# Substitutions in a minibinder against NapF

An arginine on a short helix, with acidic residues close by, stands out at this site on NapF, a ferredoxin-type protein from Escherichia coli O157:H7.

Target: MKIDASRRGILTGRWRKASNGIRPPWSGDESHFLTHCTRCDACINACENNILQRGAGGYPSVNFKNNECSFCYACAQACPESLFSPRHTRAWDLQFTIGDACLAYQSVECRRCQDSCEPMAIIFRPTLSGIYQPQLNSQLCNGCGACAASCPVSAITAEYLHAH

Starting binder: DKKRERSLLLREIRREDRRAKRELREYRRRLRETGDREARMAKHREVRAVIQRAKAEFLRVAAQ

The two are predicted to dock like this:
């Protein structure tokens, strides 16, 4: 029996993350944030890079399609409920996955994700086909989403590193 | 030959995009120090448009 990995995400709580989207940086515990957020849009309007949007349930959600997080802390400062953690703490624990649409898997030399990655978390490893393919080291990743924003085929998706 | 020419063009687009991204990062740093929020947001929109045009051009060339 064939098992689709994306459908398996439902059973591990990964679908809960996908259906709720990704909170702004520094949002802390998902359950606590959603319980106390008043859905006022203050954080969305404050985002200097315009990566925050109204998502499922009216809650703020991150969209990396066109831009990255610059870690300016503006979203956290704007929240009237003070739901965000201090700036010196880790903004979030995101994992980015490079999917099958990646041009490198289509034998096209791309590397736009690597070029955009300031922490140098993305390397290209040789394959038997003679082309290099991307590998992302999540330990080096800061969660900024620049790789997803730079991908011409939207092959890169984000999810929380830990199930919640 | 076509494949080689496409690869060379893709590398040139990549170089131009790397330059634009470097300029964006330096710009963000400088404006954070001296500019107001609306000026920063306006410049972010401008640079984002440049990067998105480069992304679209890369895809168009890669599909040839």
């Amino acid at each position: 029996m064939k098992i689709d990995a994306s459908r398996r995400g439902i059973l591990t709580g990964r679908w809960r993350k996908a259906s709720n989207g990704i909170r702004p940086p520094w949002s802390g515990d998902e359950s606590h944030f959603l319980t106390h957020c008043t859905r006022c849009d203050a954080c969305i309007n404050a985002c200097e890079n315009n990566i925050l949007q109204r998502g499922a349930g009216g809650y703020p959600s991150v969209n990396f399609k066109n831009n990255e997080c610059s870690f300016c802390y503006a979203c956290a400062q704007a929240c009237p409920e003070s739901l965000f953690s201090p700036r010196h703490t880790r903004a979030w624990d995101l994992q980015f996955t490079i999917g099958d649409a990646c041009l490198a898997y289509q034998s096209v030399e791309c590397r736009r994700c690597q070029d955009s990655c300031e922490p140098m978390a993305i390397i290209f490893r040789p394959t038997l086909s003679g082309i290099y393919q991307p590998q992302l080291n999540s330990q080096l990743c800061n969660g900024c989403g620049a790789c997803a924003a730079s991908c011409p085929v939207s092959a890169i998706t984000a999810e929380y590193l830990h199930a919640h | 030959d076509k494949k080689r020419e496409r690869s060379l063009l893709l590398r040139e687009i990549r170089r131009e995009d790397r330059r634009a991204k470097r300029e964006l990062r330096e710009y963000r740093r400088r404006l954070r120090e001296t500019g107001d929020r609306e000026a920063r947001m306006a410049k972010h929109r401008e640079v984002r448009a440049v990067i998105q045009r480069a992304k679209a051009e890369f895809l168009r060339v890669a599909a040839q």

That arginine is Arg112, and it faces a two-helix, 64-residue binder. All structures and binding changes here come from computation, with nothing measured at the bench. Each step is compared with the template, meaning the best design so far, and substitutions are always in the binder.

## Step 1: aspartate in place of Arg14

Arg14 forms a salt bridge with target Asp115 but lies against the like-charged Arg111. Our model suggests that aspartate here does not affect recognition of NapF. Asp14 pairs with target Arg112 while approaching Asp115, so attraction and repulsion probably just trade places. Arg14 stays.

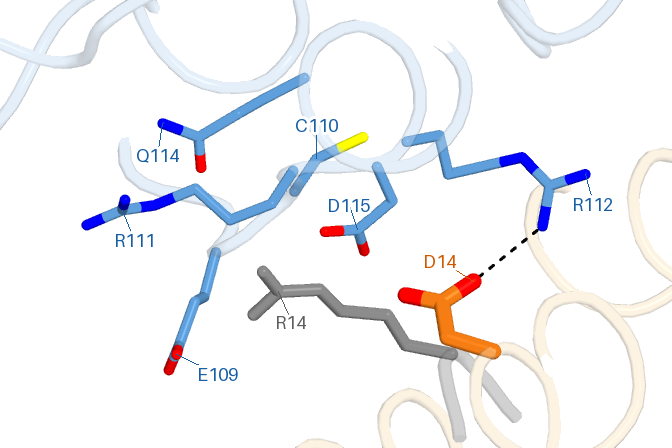
Aspartate (orange) in place of Arg14 (gray), with target Arg111, Arg112 and Asp115 in blue. Each close-up shows one of several predicted models, with close polar atoms joined by dashes; the text counts only contacts that most of the models share.

## Step 2: arginine in place of His44

His44 rests against target Glu48 and hydrogen-bonds to Asn49. Swap in arginine and the design is predicted to bind much like the template. Arg44 makes a salt bridge with Glu48 but gives up the Asn49 bond, plausibly an even exchange. His44 stays.

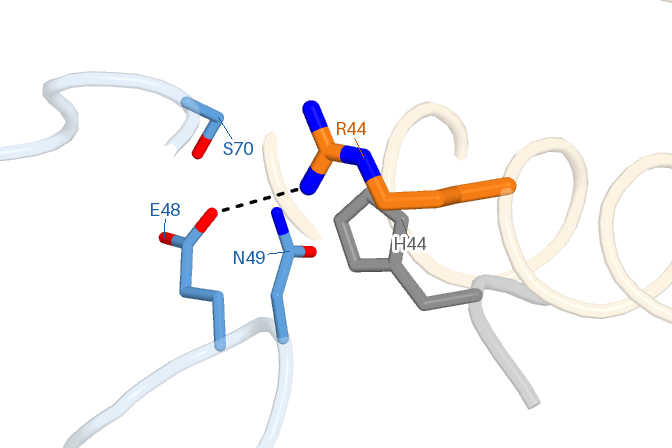
Arginine in place of His44, with target Glu48, Asn49 and Ser70.

## Step 3: phenylalanine in place of Lys55

Lys55 hydrogen-bonds to the backbone of target Lys65 and Ala149 and lies along Ser150 to Pro152. Should phenylalanine go in, recognition is expected to deteriorate sharply. The binder can no longer be placed reliably, so its contacts are unknown. A phenyl ring cannot donate lysine's hydrogen bonds, which may explain the loss. Lys55 stays.

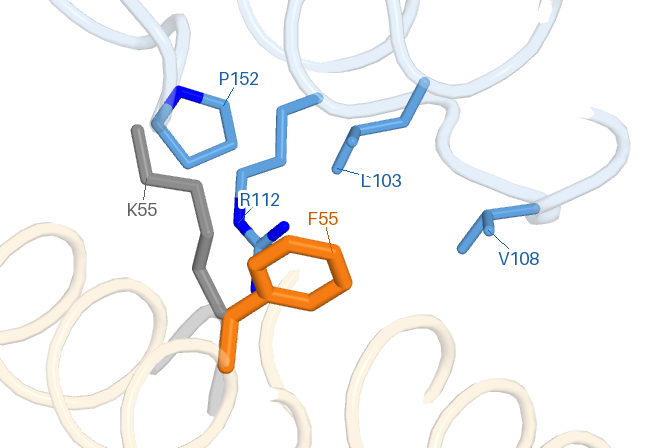
Phenylalanine in place of Lys55, with the old binder overlaid on the new pose, beside target Leu103, Arg112 and Pro152.

## Step 4: tyrosine in place of Arg40

Arg40 forms a salt bridge with target Glu48. Our model suggests that tyrosine enhances recognition. Tyr40 hydrogen-bonds to target Asn49 and leans on Ser70, so a ring with a polar tip may suit these loops better than a flexible charge. This becomes the template.

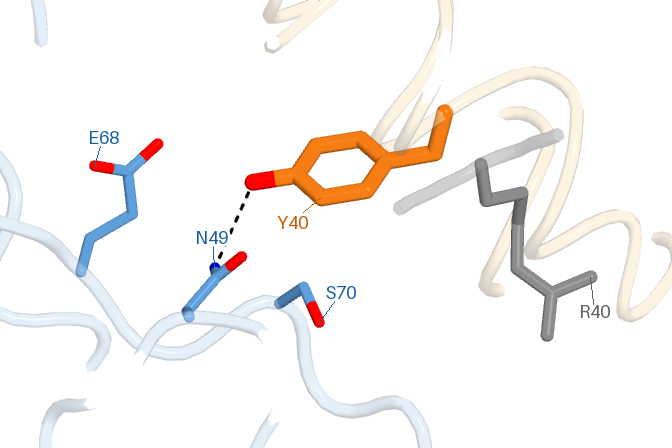
Tyrosine in place of Arg40, with the old binder overlaid on the new pose, beside target Asn49, Glu68 and Ser70.

## Step 5: glutamine in place of Asp17, tyrosine in place of Arg37

Asp17 pairs with target Arg112, close to the like-charged Asp115. Arg37 now pairs with target Glu48 and touches Cys72. Swap in both and the design ends up a much weaker predicted binder.

The pose shifts, with Gln17 hydrogen-bonding to Arg112 and Tyr37 to the Cys72 backbone. Losing the salt bridges is a plausible cause, though this step cannot divide the blame. Neither substitution is kept.

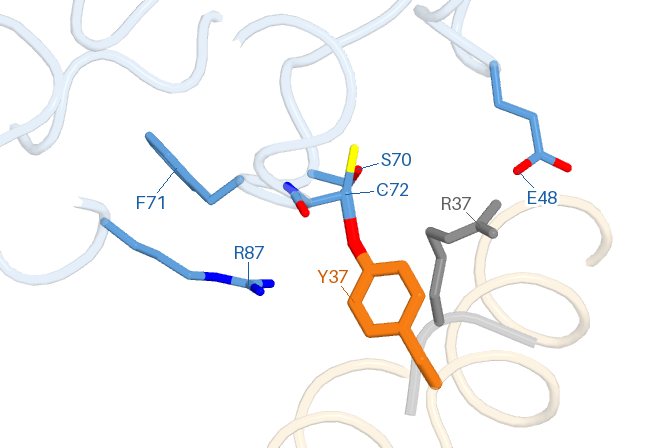
Tyrosine in place of Arg37, with target Glu48, Cys72 and Arg87.

## Step 6: tyrosine in place of Arg37

Arg37 again starts against target Glu48 and Cys72. Should this substitution be made alone, predicted recognition will deteriorate. Tyr37 still touches Cys72 and hydrogen-bonds to target Ser70, but the salt bridge goes, as does binder Tyr40's bond to Asn49. Either loss could matter on this template. The drop is smaller than in step 5, suggesting that replacing Asp17 adds harm there. Arg37 stays.

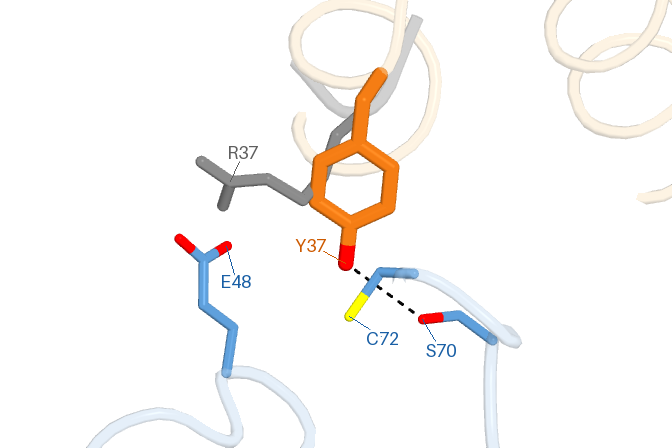
Tyrosine in place of Arg37, with target Glu48, Ser70 and Cys72.

## Step 7: asparagine in place of Arg48, glycine in place of Ala54

In this template Arg48 has no stable partner, and Ala54 only grazes target Arg112. Our model suggests that the pair enhances recognition.

Asn48 hydrogen-bonds to the backbone of target Asn66 and sits against Asn67, while Gly54 remains marginal. A short amide may fit that loop well, but neither substitution is tested alone. Both enter the template.

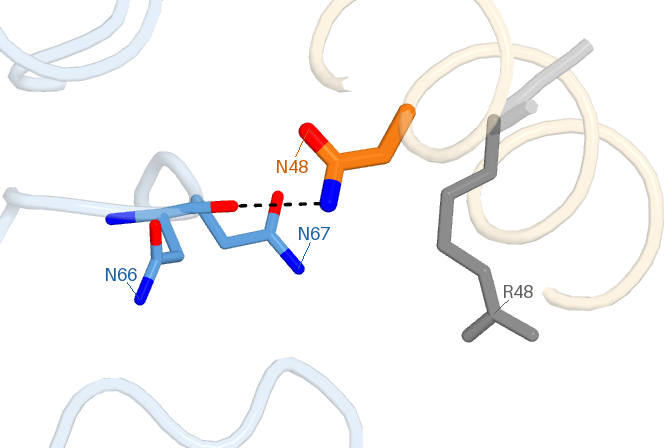
Asparagine in place of Arg48, with target Asn66 and Asn67.

## Step 8: leucine in place of Gln52

Gln52 hydrogen-bonds to the backbone of target Asn66 and Ala149. Swap in leucine and modelled binding ends up level with the template. Leu52 loses those bonds but still lies against Asn66, so filling the space may be enough. Gln52 stays.

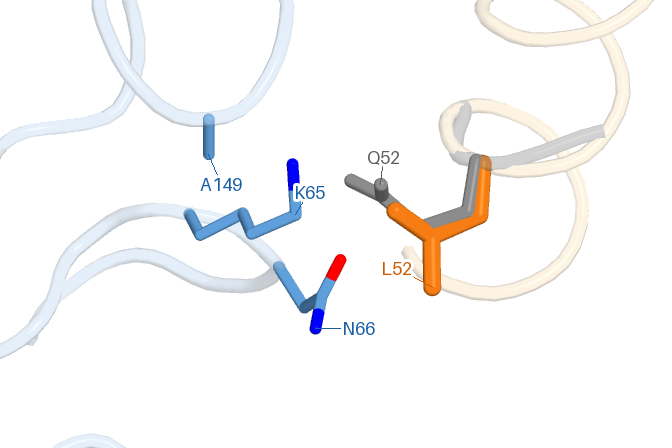
Leucine in place of Gln52, with target Lys65, Asn66 and Ala149.

## Step 9: leucine in place of Arg6

Arg6 makes no lasting contact with NapF. Should leucine replace it, recognition is expected to improve. Leu6 only brushes target Val108, but binder Lys3 and Ser7 gain hydrogen bonds to the backbone of target Gln106 and Glu109, respectively. The benefit may be indirect, with this end of the helix settling against the target. Leu6 joins the template.

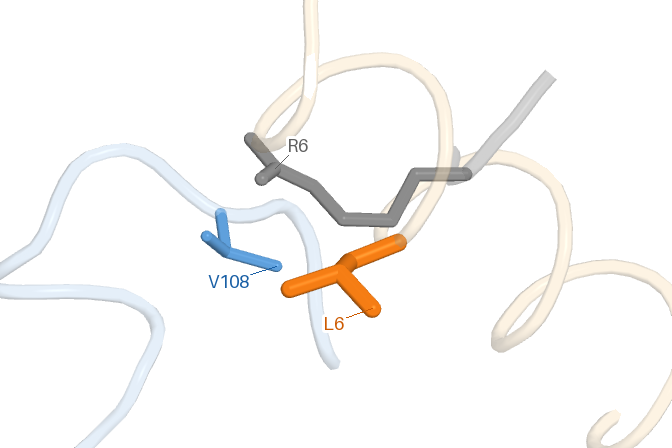
Leucine in place of Arg6, with the old binder overlaid on the new pose, beside target Val108.

## Step 10: alanine in place of Glu12, tyrosine in place of Arg37

Glu12 has no regular target partner, while Arg37 pairs with target Glu48. Our model suggests that together these substitutions leave recognition unchanged.

Ala12 stays clear of the target, and Tyr37 touches target Cys72. Losing this salt bridge is apparently not always costly, though either Ala12 or the newer template could account for the difference from step 6. Neither is kept.

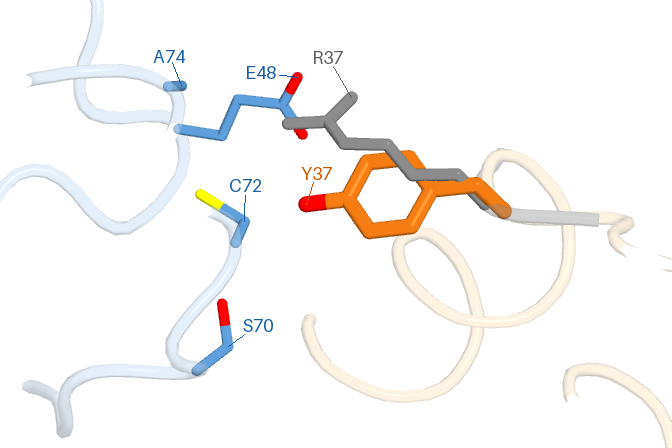
Tyrosine in place of Arg37, with target Glu48, Cys72 and Ala74.

## Step 11: glutamate in place of Val50, isoleucine in place of Leu59

Val50 skims target Arg112, and Leu59 skims Pro152. Swap in both and predicted binding matches the template. Glu50 finds no steady partner and Ile59 hardly reaches Pro152, so both seem peripheral. Neither is kept.

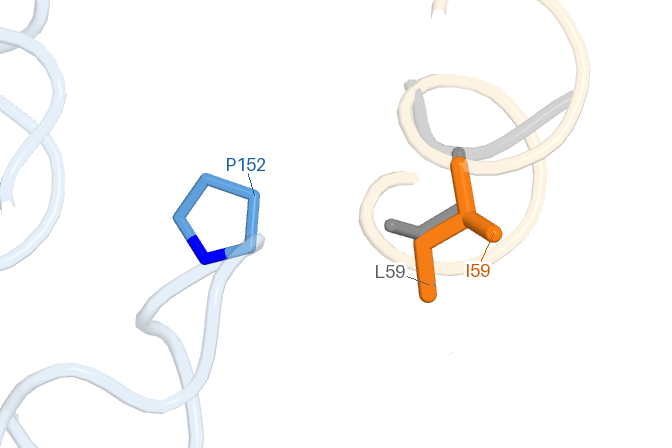
Isoleucine in place of Leu59, with target Pro152.

## Step 12: lysine in place of Arg18

Arg18 forms a salt bridge with target Asp115. Should lysine go in, computed recognition will continue essentially unaltered. Lys18 scarcely reaches Asp115, but binder Arg14 also pairs with that aspartate and may cover the loss. Arg18 stays.

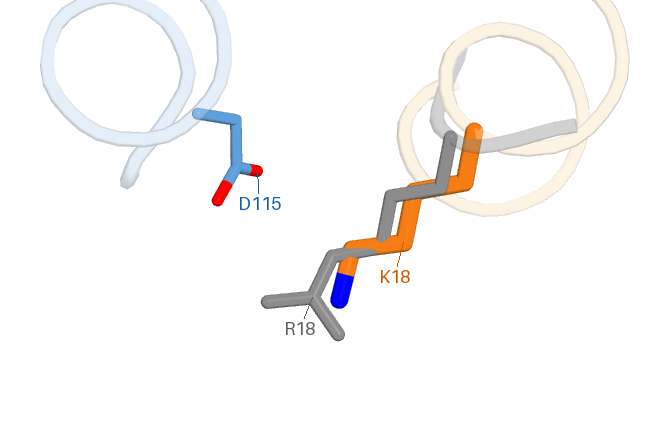
Lysine in place of Arg18, with target Asp115.

## Step 13: asparagine in place of Arg11

Arg11 pairs with target Glu109. Our model suggests that asparagine does not affect recognition. The shorter, neutral Asn11 holds no contact, so this salt bridge appears dispensable. Arg11 stays.

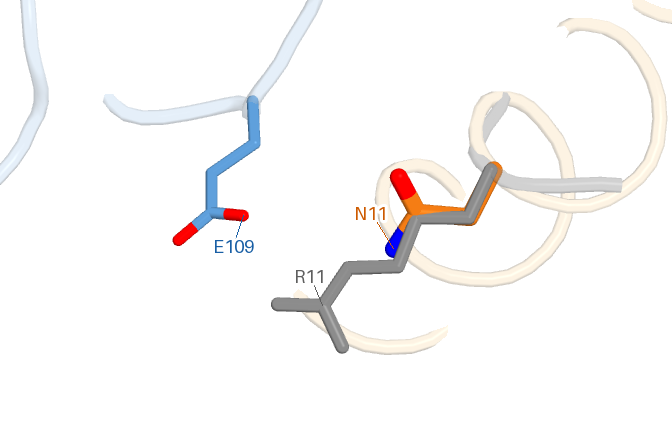
Asparagine in place of Arg11, with target Glu109.

## Step 14: glutamate in place of Ser7

Ser7 sits against target Glu109 and hydrogen-bonds to its backbone. Swap in glutamate and the design is predicted to bind about as well as the template. Glu7 only grazes target Ser107 to Glu109, but new contacts, such as binder Leu10 against target Leu103, may compensate. Ser7 stays.

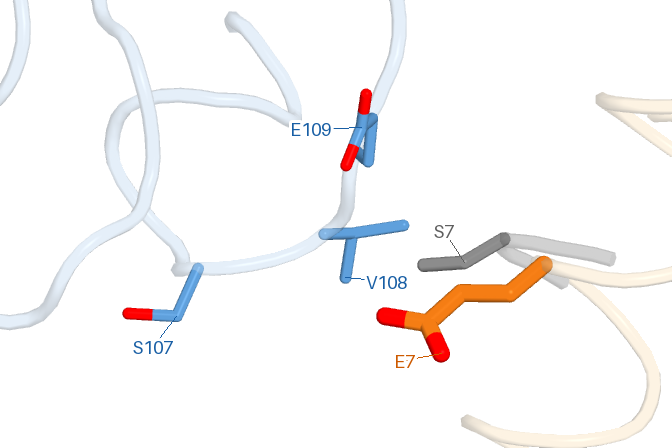
Glutamate in place of Ser7, with target Ser107, Val108 and Glu109.

## What NapF wants from a binder

The best design is the step 9 template, carrying Leu6, Tyr40, Asn48 and Gly54. Its predicted binding is far better than the starting binder's, and its interface is modelled with confidence.

Final binder: DKKRELSLLLREIRREDRRAKRELREYRRRLRETGDREAYMAKHREVNAVIQRGKAEFLRVAAQ

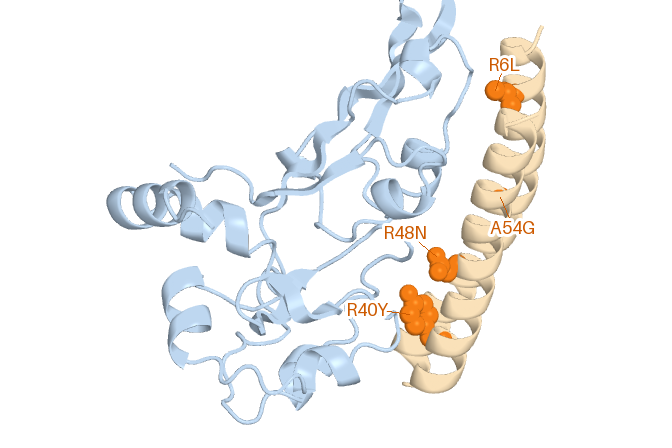
The final complex, with NapF pale blue, the binder pale orange and side chains that differ from the start as orange spheres.

The predictions favor Lys55 donating hydrogen bonds to the target backbone at Lys65 and Ala149 and, on less direct evidence, an acidic residue at 17 facing target Arg112. They also favor a short amide at 48 beside target Asn66, together with glycine at 54. Leucine at 6 and tyrosine at 40 are preferred over arginine, although neither holds a firm contact in the final model.

There is more freedom at positions 7, 11, 14, 18, 44 and 52, where individual polar contacts can be traded or lost. The predictions argue against phenylalanine at 55 and against removing the charges at 17 and 37 together. Arginine is the safer choice at 37, facing target Glu48, since variants with tyrosine there at best break even.